Side-chain replacements in a nanobody directed at a reductive aminase-like domain

The target is an NADPH-dependent reductive aminase-like C-terminal domain-containing protein from Actinomycetes.

Target sequence: MMWSILNAWLQGTALLRTAGVDAATYAPFAQQIATVVAEWLPGHAEQVDSGSFRAEVSALETDARAMAHLIEESEAAGVNAELPKLFKAMADRSIAAGHGGEQYPVLIEEFGKPGDA

Starting nanobody, numbered sequentially along the chain: EVQLVESGGGVVQPGGSLRLSCAASGFTISEALMYWYRQAAGIERELIASISAAGTIDYVDSVKGRFTISRDNSENTMYLQMNSLRAEDTGLYYCAKGEEMTYDFDTLRITLPLVWGQGTLVTVSS

Predicted structure:
Amino acid sequence: MMWSILNAWLQGTALLRTAGVDAATYAPFAQQIATVVAEWLPGHAEQVDSGSFRAEVSALETDARAMAHLIEESEAAGVNAELPKLFKAMADRSIAAGHGGEQYPVLIEEFGKPGDA
Amino acid sequence: EVQLVESGGGVVQPGGSLRLSCAASGFTISEALMYWYRQAAGIERELIASISAAGTIDYVDSVKGRFTISRDNSENTMYLQMNSLRAEDTGLYYCAKGEEMTYDFDTLRITLPLVWGQGTLVTVSS
Repeated sequence: MMWSILNAWLQGTALLRTAGVDAATYAPFAQQIATVVAEWLPGHAEQVDSGSFRAEVSALETDARAMAHLIEESEAAGVNAELPKLFKAMADRSIAAGHGGEQYPVLIEEFGKPGDA
Repeated sequence: EVQLVESGGGVVQPGGSLRLSCAASGFTISEALMYWYRQAAGIERELIASISAAGTIDYVDSVKGRFTISRDNSENTMYLQMNSLRAEDTGLYYCAKGEEMTYDFDTLRITLPLVWGQGTLVTVSS
């Protein structure tokens, strides 16, 4: 978990610096976003345990569209996009399996055994 | 109400210098993320320099070493010292203030709204 949070913050920091936003300005804002996302974990855990992934915050296909925009913006600014490309590849496979209308924790199946879906 | 008023633009020969001023009201300039942009005819506004509340300064490569951003907190004013001016520096120069960043959880995008001044014209010609 630690490395994923730090990598996401570093990627966003590199991108926002191209718009003149320094790390000291972005860090407290990123902390607020991370706090909101952390509040979703109990509900996402219930979805993983039940296997029912009704979209309540956003659908996975909406998340994938946002990942595509982040990739495009990063490449246009000369910022490394390996991180959002990894996320999008996982999302795209899940969407191809018919999960595009489901909530993000459906991606747990990408970490499970092949063919369980 | 947040207001920004640029001044100091004019006509200058290549190699010359100008100092632009951005007088701020309605907020404390030392607590804000502040910018200089320029716009040449037929082109979108280009970010050229920034200064954060903490004093972190950035420049676009095309002005590095020639332009210097600074602020005078007692006068609530930001400056752009422009040296070694070139014909390609001709344009309308704007100061801007960064507003509060927002995150839209529906579109998953960060927005940094800007408040703009009216602009001051810089013409570099022989």

All structures and effects on binding described here are computed rather than measured.

Against the target, p.Thr102Ser makes for a worse predicted binder than the starting design, which serves as the first baseline. Thr102, in the binder's CDR3, only grazes target Phe29, yet with serine the complex has no reliable modelled arrangement. So marginal a contact does not explain the cost of losing a methyl group. Threonine is kept.

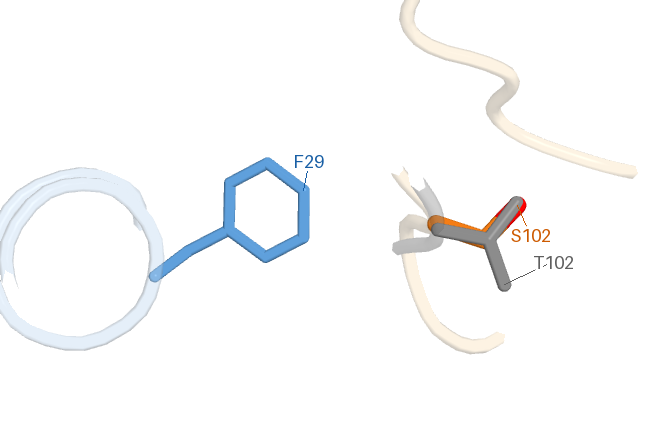
The p.Thr102Ser site beside target Phe29, with the old side chain in gray, the new one in orange and the target in blue. Only one of the repeated predictions is pictured each time, with dashes for its possible hydrogen bonds; the text follows the consensus of the predictions, so the two can differ.

With p.Gly98Leu, the predicted association with the target improves. Neither glycine nor leucine at this CDR3 position makes a lasting contact with the target. Elsewhere, binder Leu112 comes to rest against target Leu16 and Val21, while binder Met101 loses its contact with that valine. The benefit may therefore be indirect, with leucine restricting or supporting the loop. This variant becomes the baseline.

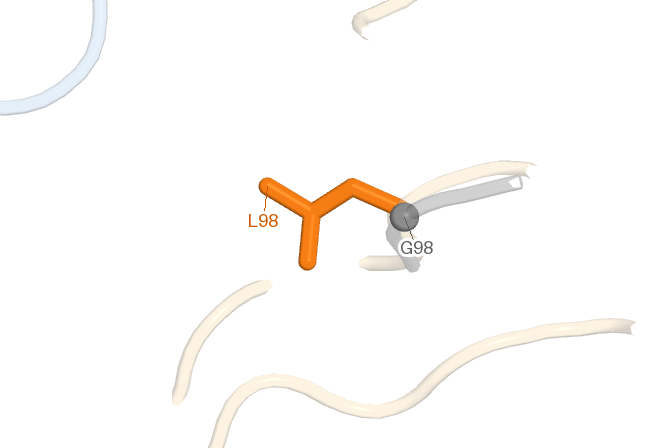
The p.Gly98Leu site, with no target residue near enough to be drawn.

On computed evidence, p.Met101Phe hurts binding severely. Met101 of CDR3 lies against Thr25 and Phe29 on a target helix, and the phenylalanine variant cannot be placed with confidence. Both side chains are hydrophobic, so the likely difficulty is shape: a rigid ring may not follow a surface to which flexible methionine can adapt. The baseline stands.

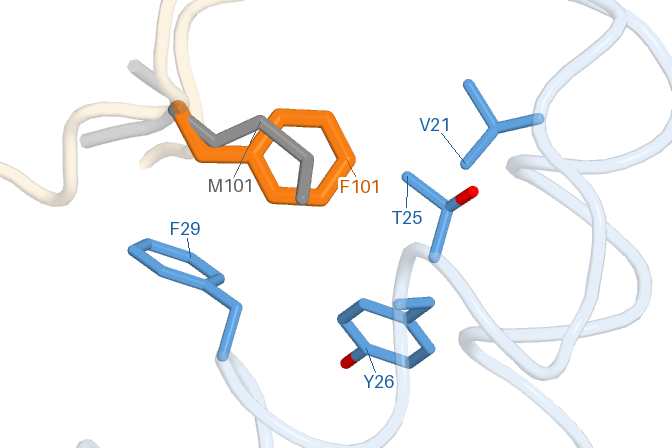
The p.Met101Phe site with target Val21, Thr25, Tyr26 and Phe29.

For p.Phe105Lys, the predicted effect on binding is strongly unfavorable. In the baseline, this CDR3 phenylalanine covers a hydrophobic patch formed by target Ile33, Val36, Val37 and Trp40. With lysine, no dependable complex emerges, probably because a broad nonpolar ring has given way to a charge that is costly to bury. Phenylalanine is retained.

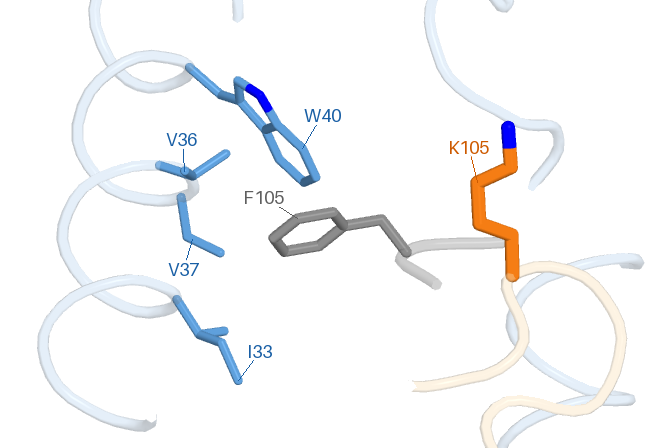
The p.Phe105Lys variant laid onto the baseline pose, with target Ile33, Val36, Val37 and Trp40.

The replacement p.Leu33Arg is expected to make a far worse binder. Leu33, in CDR1, sits against target Gly20 and Val21 in a loop and Thr25 in the adjoining helix. The arginine variant has no well-defined position on the target, and its long, charged side chain plausibly suits this compact, largely nonpolar contact poorly. It is not carried forward.

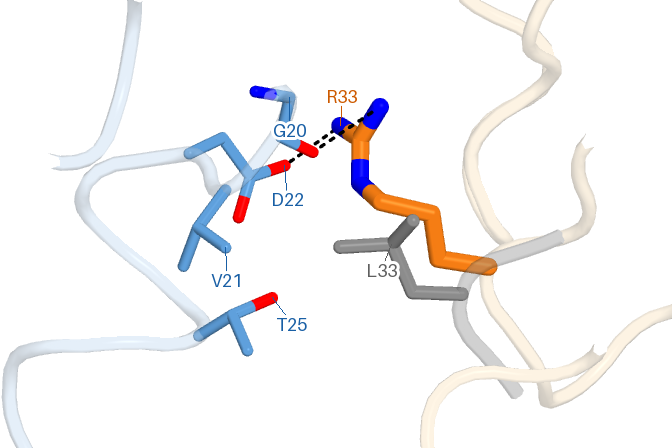
The p.Leu33Arg site with target Gly20, Val21, Asp22 and Thr25.

With p.Ser50Asn + p.Met101Phe + p.Tyr103Ile, the modelled association deteriorates sharply. In the baseline, Ser50 of CDR2 just reaches target Gly20, while in CDR3 Met101 meets target Thr25 and Phe29, and Tyr103 meets target Phe29 and Ile33. The variant's contacts cannot be assigned reliably. Since p.Met101Phe is very damaging alone, it could account for the result, which says little about the other two replacements. None is kept.

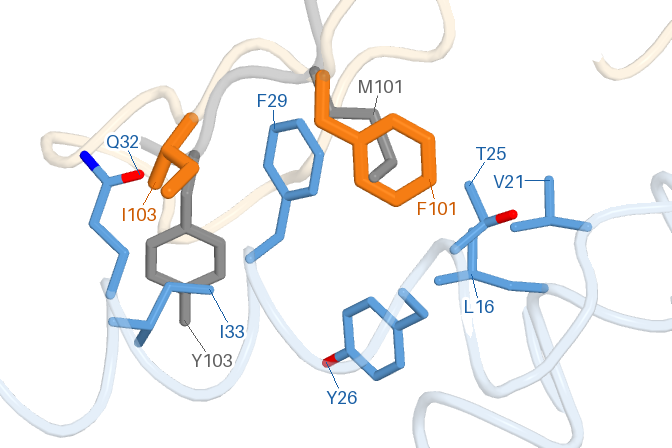
The p.Met101Phe + p.Tyr103Ile sites, with target residues including Thr25, Tyr26, Phe29 and Ile33.

The combination p.Thr56Ser + p.Met101Ile + p.Thr102Ser is predicted to hurt binding greatly. Thr56 of CDR2 normally touches and hydrogen-bonds to target Asp22, and binder Met101 and Thr102 lie by target Phe29, the latter only loosely. No convincing arrangement is found for the variant. A shorter, branched residue at position 101 may fit badly, but the three effects cannot be separated, and the baseline is unchanged.

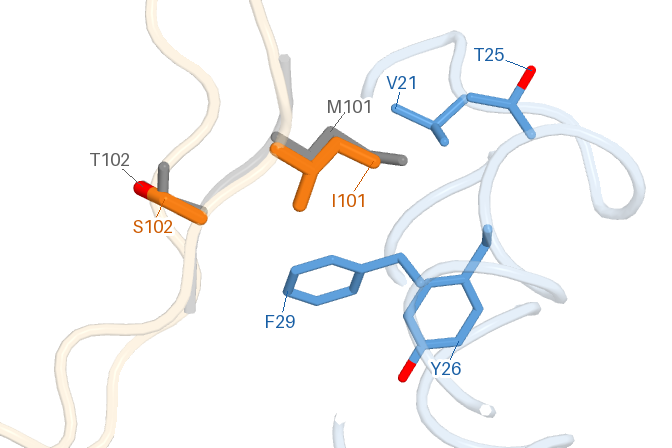
The p.Met101Ile + p.Thr102Ser sites with target Val21, Thr25, Tyr26 and Phe29.

For p.Leu33Ile, the computed effect is unfavorable. Isoleucine keeps the CDR1 contacts with target Gly20 and Val21 but no longer reaches Thr25. Binder Tyr35 shifts its packing from target Gly20 to Ala19, and binder Met101 regains target Val21. Meanwhile, framework Leu47 leaves target Ala19, and binder Thr56 loses its hydrogen bond to target Asp22. Merely moving the side-chain branch thus appears to disturb the fit around the target loop, and leucine stays.

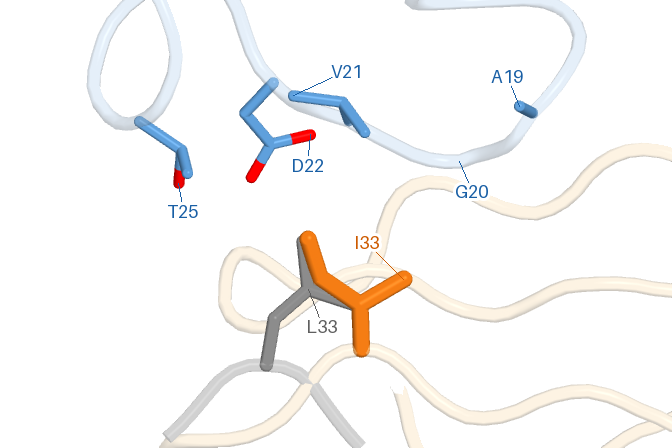
The p.Leu33Ile site with target Ala19, Gly20, Val21, Asp22 and Thr25.

Against the target, p.Asp58Tyr makes for a better predicted binder. The CDR2 aspartate forms a salt bridge with target Arg17, whereas tyrosine hydrogen-bonds to the backbone of target Thr18 and lies against Gly20. Binder Ser50 also gains packing and a backbone hydrogen bond at that glycine. Because glycine leaves the main chain accessible, a close fit there may be worth more than a salt bridge competing with water. Tyr58 joins Leu98 in the baseline.

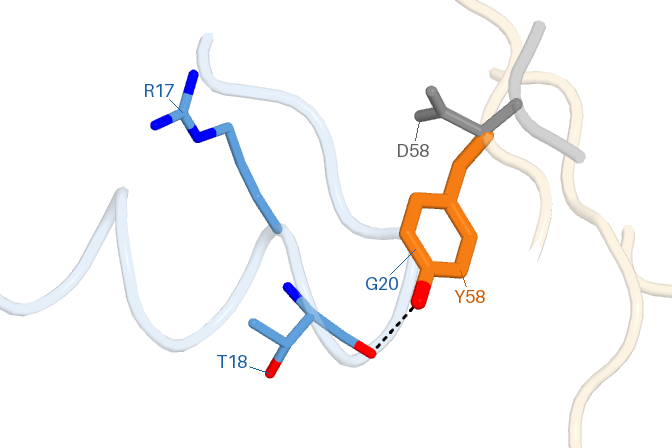
The p.Asp58Tyr site with target Arg17, Thr18 and Gly20.

With p.Thr102Ser, now made in this baseline, the predicted association seems to hold. Threonine and serine both make only glancing contact with target Phe29. The same replacement is harmful in the starting design, so its effect depends on context, perhaps because the added contacts elsewhere make the complex more tolerant. As there is no clear gain, threonine remains.

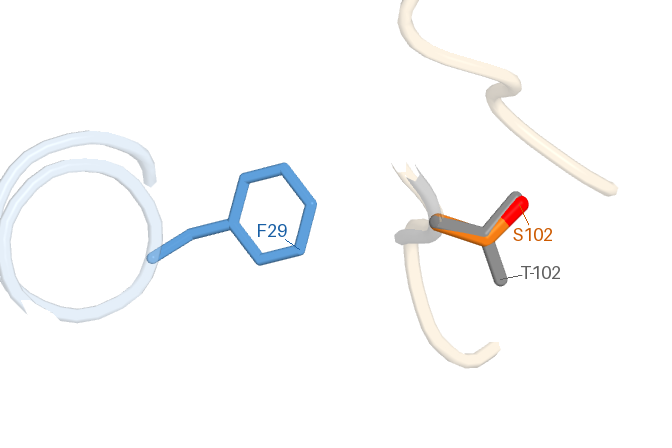
The p.Thr102Ser site with target Phe29.

In the prediction, p.Met101Val hurts binding severely. Methionine spans target Thr25 and Phe29, whereas the valine variant yields no trustworthy binding geometry. Valine is short and branches close to the backbone, so it may fail to reach the helix. Together with the phenylalanine result, this suggests that the CDR3 position needs length and flexibility as well as hydrophobicity. Methionine is retained.

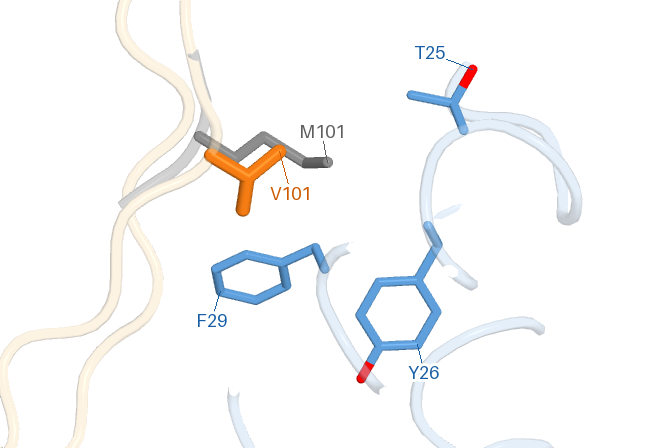
The p.Met101Val site with target Thr25, Tyr26 and Phe29.

For p.Leu112Trp, the modelled effect is strongly unfavorable. Leucine at this CDR3 position contacts target Leu16 and Val21, and tryptophan keeps the first but exchanges the second for Ala19. Binder Leu108 gains a contact with target Asp63, but binder Met101 and Phe105 lose target Thr25 and Ile33, respectively. The bulky indole seems to shift CDR3 on the helix it covers, and the replacement is set aside.

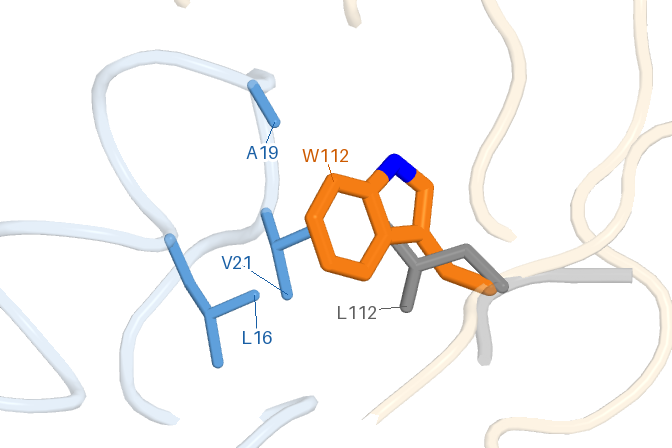
The p.Leu112Trp site with target Leu16, Ala19 and Val21.

The replacement p.Leu33Phe makes for a far worse computed binder. In the current baseline, this CDR1 leucine rests on target Val21, and with phenylalanine the placement of the nanobody becomes uncertain. Nonpolar character is preserved, which points to the size or flatness of the ring as the probable obstacle. The baseline keeps leucine.

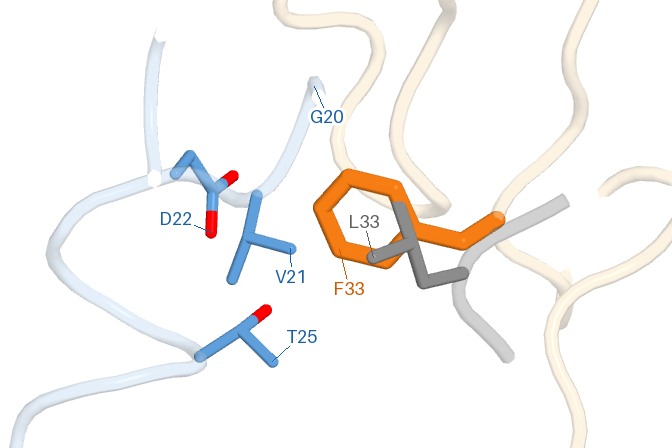
The p.Leu33Phe site with target Gly20, Val21, Asp22 and Thr25.

With p.Leu33Asp, the predicted association deteriorates greatly, and no credible complex is obtained. Aspartate would set a carboxylate against nonpolar target Val21, not far from the target's acidic Asp22, probably sacrificing packing while paying to shed water. Leucine remains, being preferred here to either charge, to an aromatic ring and to its own isomer.

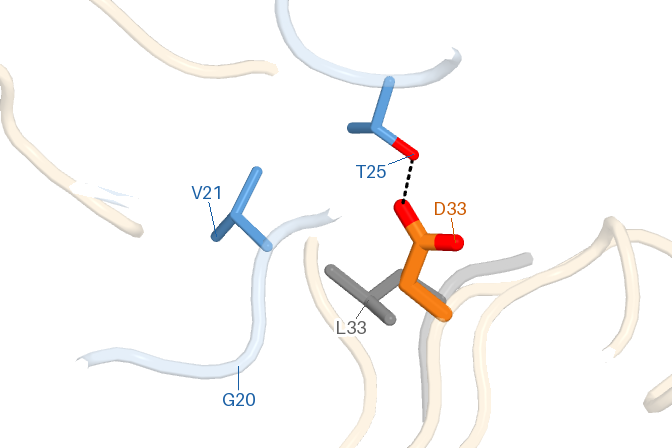
The p.Leu33Asp site with target Gly20, Val21 and Thr25.

Taken together, p.Tyr35Val + p.Ser52Thr + p.Tyr58Trp are expected to hurt binding severely. All three original residues hydrogen-bond to the target: Tyr35 of CDR1 to the Ala19 backbone, and Ser52 and Tyr58 of CDR2 to Asp22 and the Thr18 backbone, respectively. The variant's binding mode is unresolved. Loss of both tyrosine hydroxyls is a plausible cause, although no single replacement can be blamed. None is adopted.

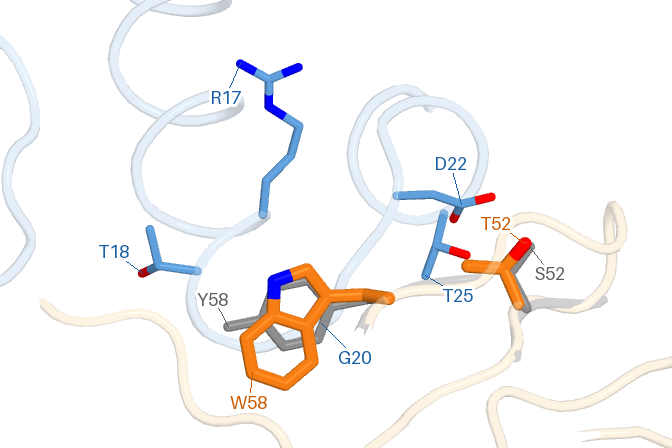
The p.Ser52Thr + p.Tyr58Trp sites, with the variant laid onto the baseline pose beside target Arg17, Thr18, Gly20, Asp22 and Thr25.

For p.Ala53Pro + p.Ala54Pro + p.Leu108Gly, the predicted effect is favorable. In CDR2, Pro53 brushes target Thr25 where alanine has no stable contact, and Pro54 adds a light touch on target Ala24 to that on Asp22. In CDR3, Gly108 gives up most of leucine's contact with target Ala66, while neighboring binder Arg109 gains packing and a hydrogen bond with target His69 relative to the baseline. The prolines may stiffen CDR2, and glycine may let the arginine settle, but no variant isolates these contributions. All three enter the baseline.

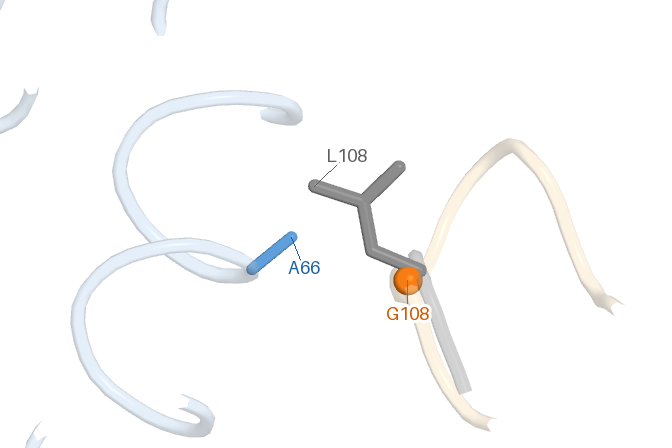
The p.Leu108Gly site with target Ala66.

Against the target, p.Tyr35Ala + p.Ser50Asn + p.Leu112Asp makes for a much worse predicted binder. In the baseline, binder Tyr35 and Ser50 hydrogen-bond to the backbone of target Ala19 and Gly20, and binder Leu112 covers target Leu16 and Val21. The variant cannot be positioned reliably. Removing the ring, enlarging the serine and bringing a charge to a hydrophobic patch could each contribute, and the baseline stands.

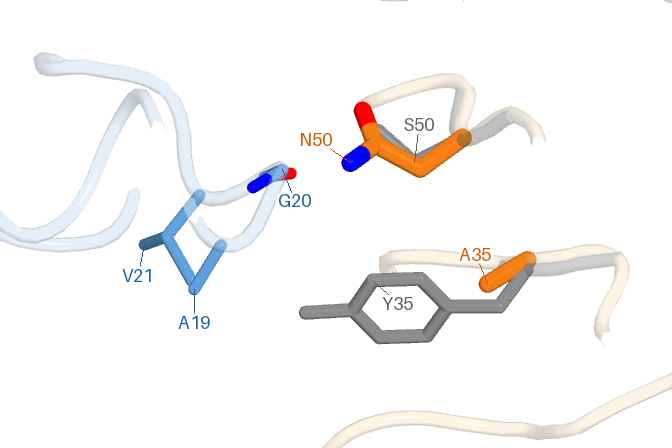
The p.Tyr35Ala + p.Ser50Asn sites, with the variant laid onto the baseline pose beside target Ala19, Gly20 and Val21.

With p.Ser50Ile, the modelled association deteriorates sharply. Isoleucine at this CDR2 position still touches target Gly20 but lacks a hydroxyl, and the backbone hydrogen bond disappears. Binder Tyr35 and Leu47 lose their packing against target Gly20 and Ala19, respectively, and binder Ser52 loses its hydrogen bond to target Asp22. The larger side chain probably wedges its neighbors away from the loop. Serine is kept.

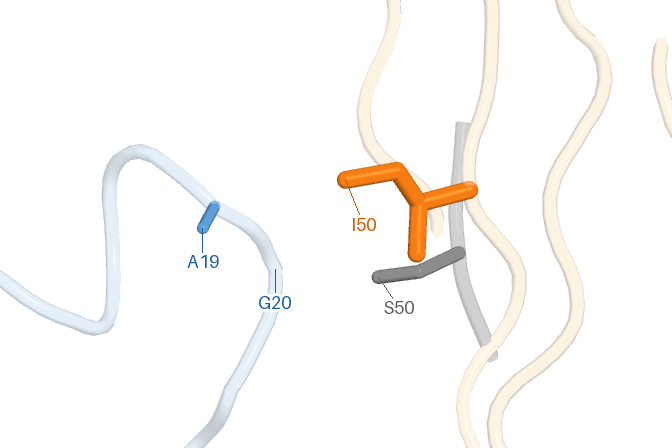
The p.Ser50Ile site with target Ala19 and Gly20.

The best design of the series carries p.Ala53Pro + p.Ala54Pro + p.Asp58Tyr + p.Gly98Leu + p.Leu108Gly. It is predicted to bind far better than the starting nanobody, although its interface is modelled with only moderate confidence.

Final sequence: EVQLVESGGGVVQPGGSLRLSCAASGFTISEALMYWYRQAAGIERELIASISPPGTIYYVDSVKGRFTISRDNSENTMYLQMNSLRAEDTGLYYCAKLEEMTYDFDTGRITLPLVWGQGTLVTVSS

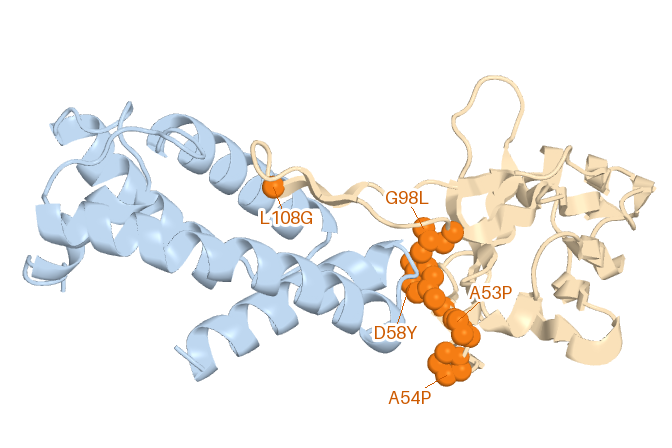
The whole final complex, with the target in pale blue, the binder in pale orange and the side chains that differ from the start as orange spheres.

The predictions favor a binder that fits closely around the target segment from Thr18 to Asp22 and hydrogen-bonds to its backbone. Binder Tyr35, Tyr58 and the small, polar Ser50 supply those bonds, with tyrosine at position 58 preferred to a salt-bridging aspartate. Binder Ser52 and Thr56 engage target Asp22, while binder Leu33, Leu47 and Leu112 provide medium-sized aliphatic contacts to the patch of target Leu16, Ala19 and Val21.

Along the target's helical surface from Thr25 to Trp40, the favored design presents hydrophobic CDR3 residues: a flexible methionine at 101, aromatic rings at 103 and 105, and isoleucine at 110. Binder Arg109 adds a hydrogen bond to target His69 and a salt bridge to target Glu73. The roles of binder positions 35, 47, 52, 56, 103, 109 and 110 rest on modelled contacts, since none is varied alone. Residues with little or no target contact also count, as Leu98 is favored by itself and Pro53, Pro54 and Gly108 as a group. The predictions argue against charge at binder positions 33 and 105, added bulk at 33, 50 and 112, and a ring or a short branched chain at 101, where hydrophobicity appears to be insufficient without a matching shape.